Scientist: The binder covers a surface made mostly of loops, with a little strand, on a Nudix hydrolase domain-containing protein from Candidatus Magasanikbacteria.

The target sequence is: MTEKDLPKLKYDAGAIVINKKTRAIALIKMHHNVWGFPKGGIKENESTLNAAKREVYEETGIKEVEVIAELPPYQRPNSYKLDERLNINMYIFETDEDDLKPVGYDIAEVKWVAIEDVPATLTMTEDIDFFMEVRHKII

The starting design, a helical minibinder, is: MTIEEKLEKRAKKLTKEFEKWLKENPNASQEERDKKFYELWGKVFEKYLKEIAGVTSPEEKERAEKYLIKLQKQLRDKFDIN

How do they meet?

Colleague: All structures and binding effects here come from computation, not measurement. The binder's second helix lies against target His31, Asn33, Val34, Tyr80, Leu82 and Met124, while its third runs along the target loop from Tyr80 to Asp83. Each mutant is compared with the working design, the best so far.

Scientist: What happens with Q72V and R76E, both in the third helix?

Colleague: They are expected to hurt badly. Binder Gln72 hydrogen-bonds to the backbone of target Tyr80 and Leu82, and binder Arg76 forms a salt bridge with target Asp83. The mutant has no reliable pose, plausibly because valine cannot make those hydrogen bonds and glutamate would repel the aspartate.

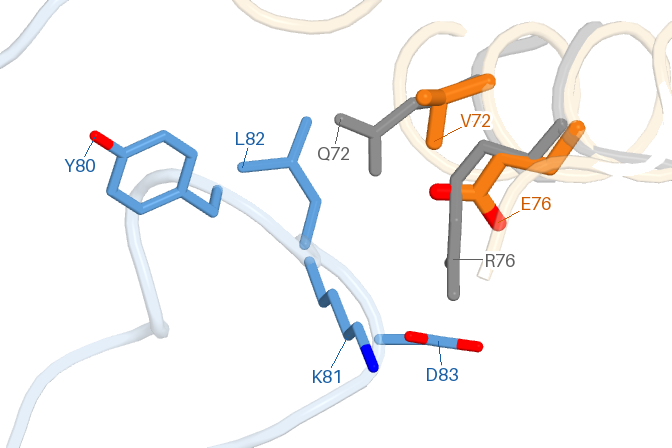
Q72V and R76E on the earlier pose beside target Tyr80 to Asp83, with old side chains gray, new ones orange and target residues blue. Throughout, dashed lines are the polar contacts of just the one model drawn; some don't hold up in repeat predictions, and the text doesn't count them.

Scientist: And Y38V with I69W?

Colleague: That comes out far behind in the prediction. Binder Tyr38 rests on target Tyr80, and binder Ile69 on target Leu82 and Asp83. No dependable placement emerges; valine may leave a gap, or tryptophan may crowd the loop.

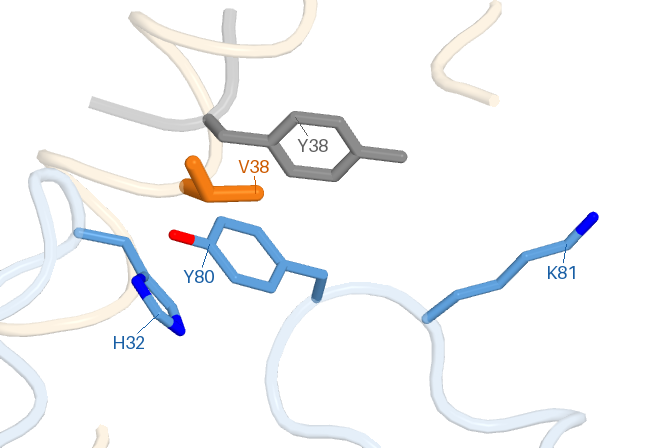
Y38V with target His32, Tyr80 and Lys81.

Scientist: How about K35L and F45L in the second helix?

Colleague: The modelled interaction is essentially unchanged, so the starting design stays. Binder Leu35 keeps the lysine's contact with target His31 and adds Tyr105. Binder Phe45 was nestled against target Val34, Leu82 and Met124, whereas leucine only grazes Val34 and Ser79. A gain may offset a loss.

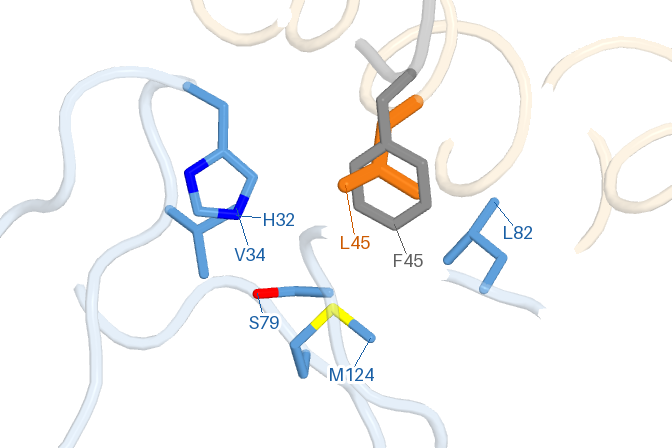
F45L with target Val34, Ser79, Leu82 and Met124.

Scientist: What does Y38L do alongside E65I?

Colleague: The modelled interaction gets much weaker, and the pose becomes uncertain. Binder Glu65 only brushed target Pro77, so I suspect the loss of the binder's Tyr38 ring against target Tyr80, though the mutations aren't separated.

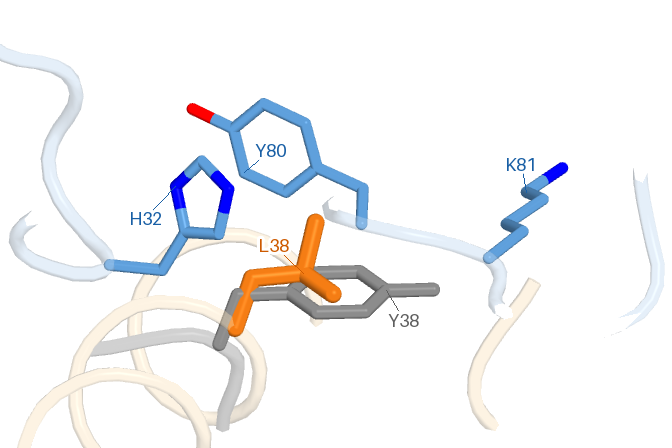
Y38L on the earlier pose, with target His32, Tyr80 and Lys81.

Scientist: Take K35Y with N82W, in a binder loop.

Colleague: The pair is expected to hurt a great deal. Binder Lys35 lay against target His31, and binder Asn82 hardly reached target Lys81. Either bulky ring might be hard to accommodate, but without a trustworthy pose I can't say which.

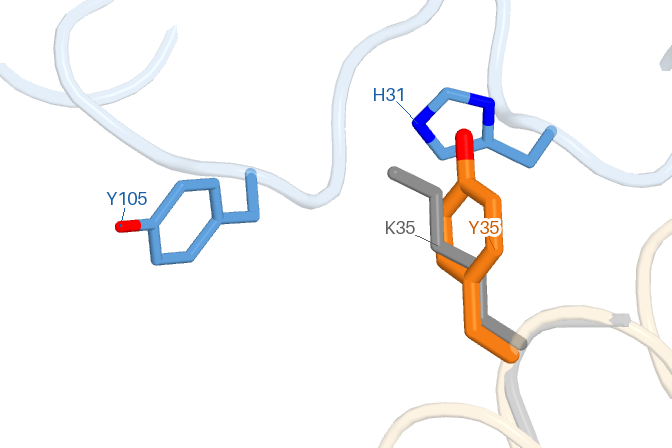
K35Y on the earlier pose, with target His31 and Tyr105.

Scientist: E39D and R76K each preserve the charge. How do they fare?

Colleague: They come out far behind in the prediction, with no settled pose. Binder Glu39 only skimmed target His31, while binder Arg76 leaned on target Lys81 and paired with Asp83. Lysine may lack the reach and hydrogen-bonding geometry of arginine's broad guanidinium group.

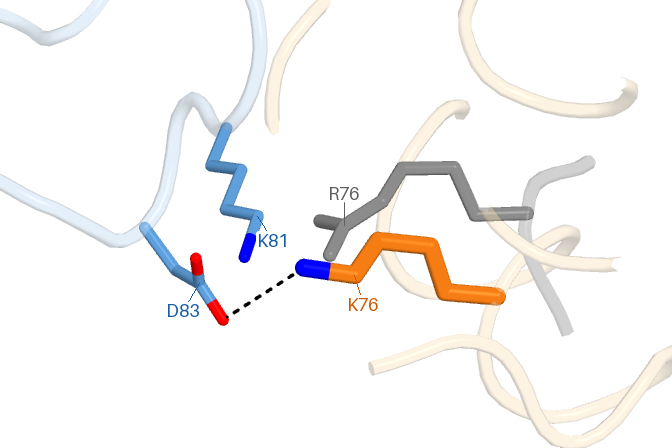
R76K with target Lys81 and Asp83.

Scientist: What about E39Y with G42K?

Colleague: The modelled interaction gets weaker. Binder Glu39 and Gly42 lightly touched target His31 and His32, respectively, and the mutant can't be placed with confidence. Larger side chains may not fit where the helix passes these histidines.

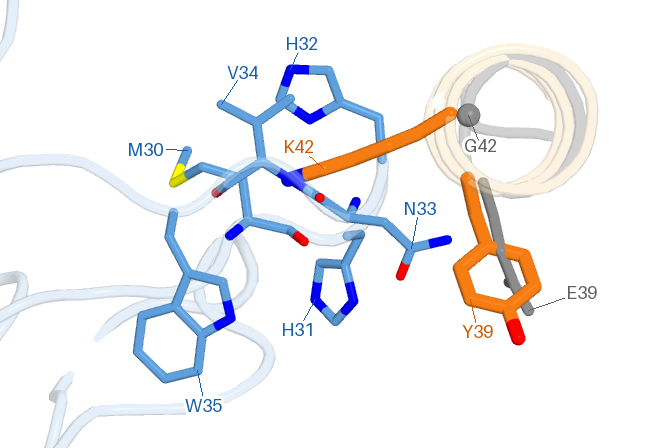
G42K and E39Y on the earlier pose, with target Met30 to Trp35.

Scientist: And Y38F combined with R76T?

Colleague: That is expected to hurt. Binder Phe38 still rests on target Tyr80, but binder Thr76 loses the arginine's contacts with target Lys81 and Asp83. The missing salt bridge is the likelier cause, although the tyrosine's hydroxyl could also matter.

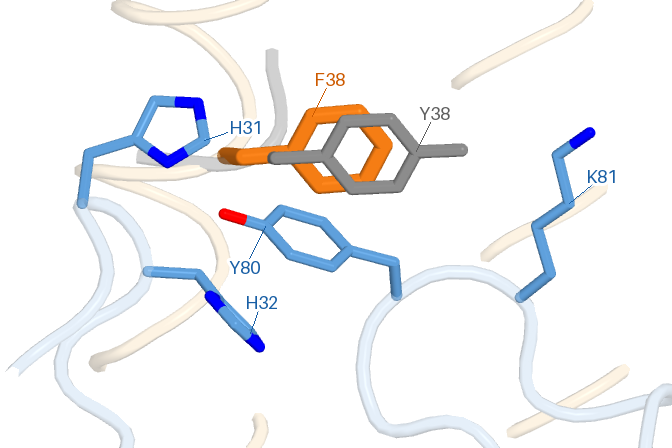
Y38F with target His31, His32, Tyr80 and Lys81.

Scientist: Where do E31Y and Q72M land?

Colleague: Far behind in the prediction, without a credible pose. Binder Glu31 had no lasting target contact. Methionine is close to glutamine in size but lacks its amide, so binder position 72 presumably can no longer hold the backbone of target Tyr80 and Leu82.

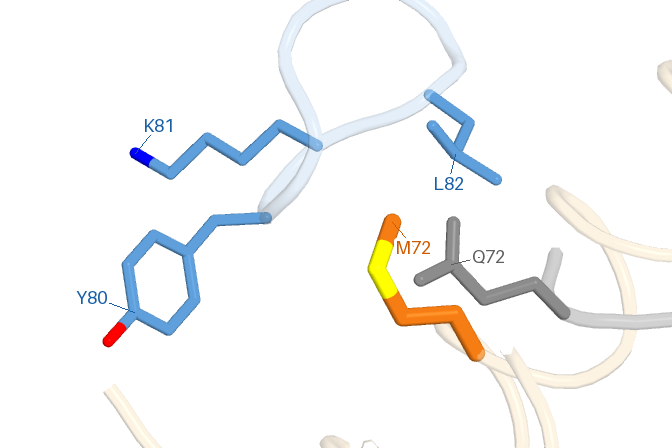
Q72M with target Tyr80, Lys81 and Leu82.

Scientist: How does E31L with I69V compare?

Colleague: It comes out about level in the prediction and isn't kept. Binder position 31 stays clear of the target, and binder Val69 covers target Leu82 and Asp83 as isoleucine did. A slightly smaller branched hydrophobic residue seems sufficient.

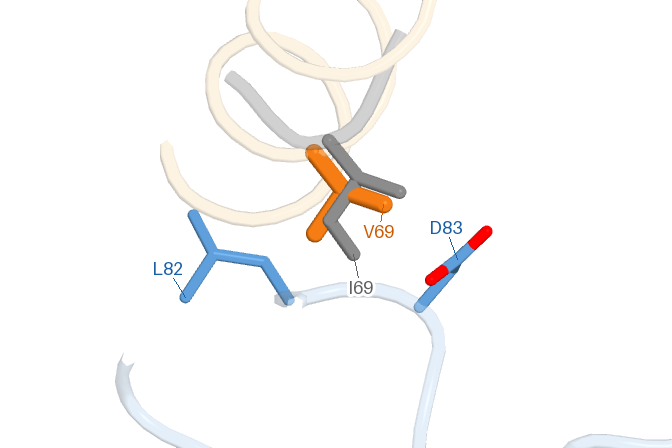
I69V with target Leu82 and Asp83.

Scientist: Suppose the pair is I69K and R76E.

Colleague: Then the modelled interaction gets far weaker, and no clear pose remains. Lysine would put a charge where binder Ile69 covered target Leu82, while glutamate would replace the binder's salt bridge to target Asp83 with repulsion. Either could be responsible.

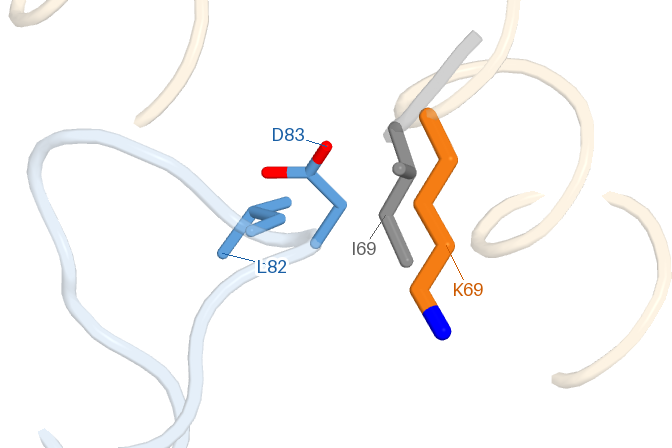
I69K with target Leu82 and Asp83.

Scientist: What do E46Q and Q72N do?

Colleague: They are expected to help, and this mutant becomes the working design. Binder Glu46 hydrogen-bonded to target Asn33, and Gln46 bonds to that residue's backbone. Binder Asn72 keeps the backbone bonds to target Tyr80 and Leu82 and the packing on Leu82. Elsewhere, binder Trp41 leaves target Leu82, and binder Arg76 no longer holds its charge close to that of target Lys81. The shorter amide may seat the helix better, but the two mutations share the credit.

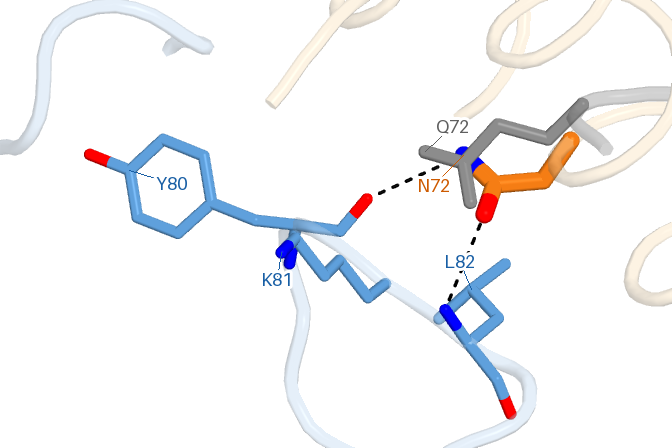
Q72N with target Tyr80, Lys81 and Leu82.

Scientist: From there, what about E31Q and I52S?

Colleague: The mutant comes out far behind in the prediction. Binder position 31 grazes target Tyr105 before and after, position 52 makes no steady contact, and binder Lys35 even gains packing on target Tyr105. The contacts don't explain the drop; perhaps serine removes hydrophobic support within the binder.

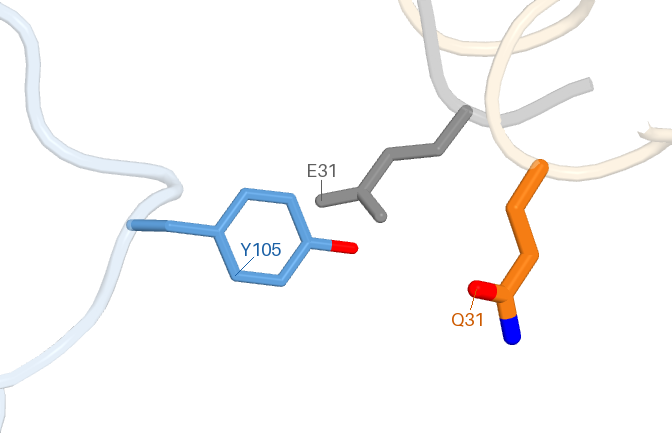
E31Q with target Tyr105.

Scientist: And F45Y with K73L?

Colleague: The modelled interaction gets weaker. Binder Tyr45 keeps target Val34 and Leu82 but loses Met124, perhaps because a hydroxyl suits that greasy patch poorly. Binder Leu73 touches target Asp83 as lysine did, without the complementary charge. Binder Ile69 also loses target Asp83, and binder Arg76's charge is again near target Lys81.

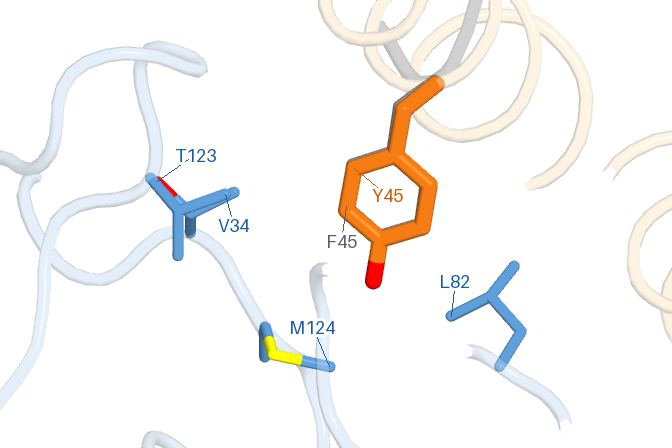
F45Y with target Val34, Leu82, Thr123 and Met124.

Scientist: How do L68A and R76K turn out?

Colleague: They are expected to hurt severely, leaving the pose in doubt. Alanine probably cannot cover target Leu82 as binder Leu68 did, and lysine may again be a poor substitute for binder Arg76 at target Asp83.

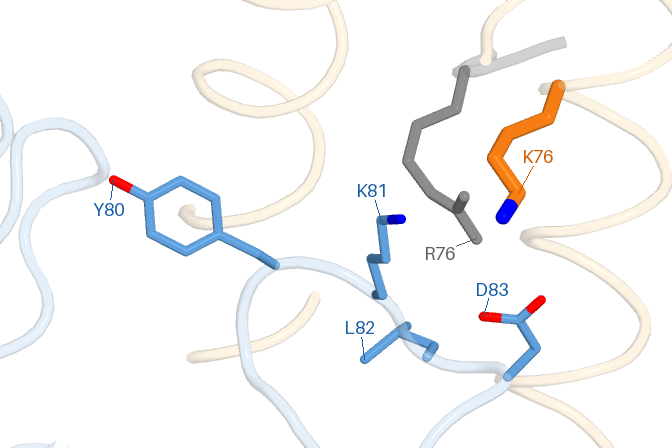
R76K with target Tyr80 to Asp83.

Scientist: What about E4P, in the first helix, with E31Q?

Colleague: This comes out ahead in the prediction, and both mutations enter the working design. Binder position 4 has no steady target contact either way, and position 31 loses its faint touch on target Tyr105, so contacts offer no explanation. Proline can suit a helix's first turn, and removing two negative charges might matter. The result also points to I52S as the likelier problem in the earlier E31Q mutant.

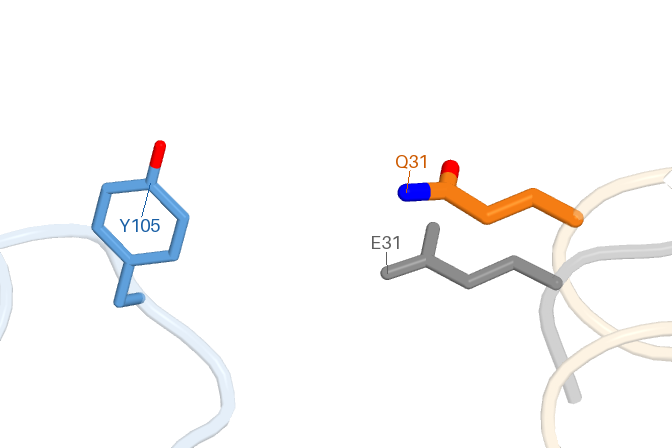
E31Q with target Tyr105.

Scientist: And K35I with K43V?

Colleague: The modelled interaction gets stronger, so both are carried forward. Binder Ile35 lies on target His31 as lysine did, position 43 stays off the target, and binder Gln46 gains a hydrogen bond to the backbone of target His32. A compact hydrophobic residue may sit better against the histidine ring, though K43V could contribute indirectly.

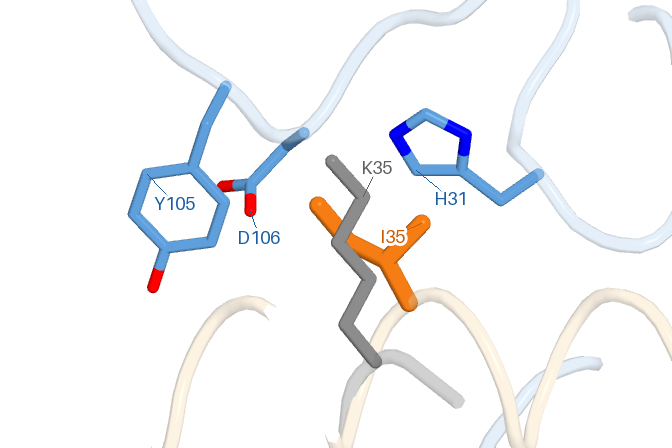
K35I with target His31, Tyr105 and Asp106.

Scientist: Which design is best overall?

Colleague: That one, carrying E4P, E31Q, K35I, K43V, E46Q and Q72N. It comes out far ahead of the start in the prediction, with a confidently modelled interface in which binder Gln31 now rests on target Tyr105.

Its sequence is: MTIPEKLEKRAKKLTKEFEKWLKENPNASQQERDIKFYELWGVVFQKYLKEIAGVTSPEEKERAEKYLIKLNKQLRDKFDIN

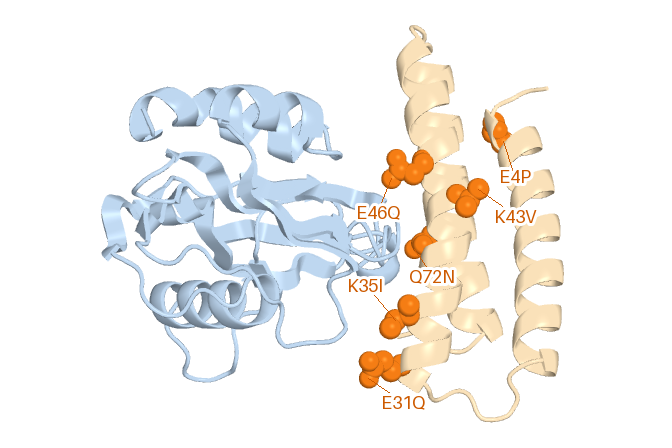
The final complex, with the target pale blue, the binder pale orange and side chains that differ from the start as orange spheres.

Scientist: So what does this target want from a binder?

Colleague: The predictions favor hydrophobic cover around target Leu82, from binder Phe45, Leu68 and isoleucine or valine at 69, with Phe45 also reaching target Val34 and Met124. They favor an aromatic ring at binder position 38 against target Tyr80, and isoleucine at 35 against target His31. Amides suit the target's exposed backbone: binder Gln46 for His32 and Asn33, and binder Asn72 for Tyr80 and Leu82. Target Asp83 is best met by binder Arg76, with Lys73 alongside.

Mutations came in pairs, so these preferences are inferences. On the binder, the predictions argue against replacing Arg76, even with lysine, or losing the amide at 72 or the ring at 38. They also disfavor shrinking Leu68, putting bulk or charge at 69, enlarging Gly42, adding a hydroxyl to Phe45 and making Ile52 polar.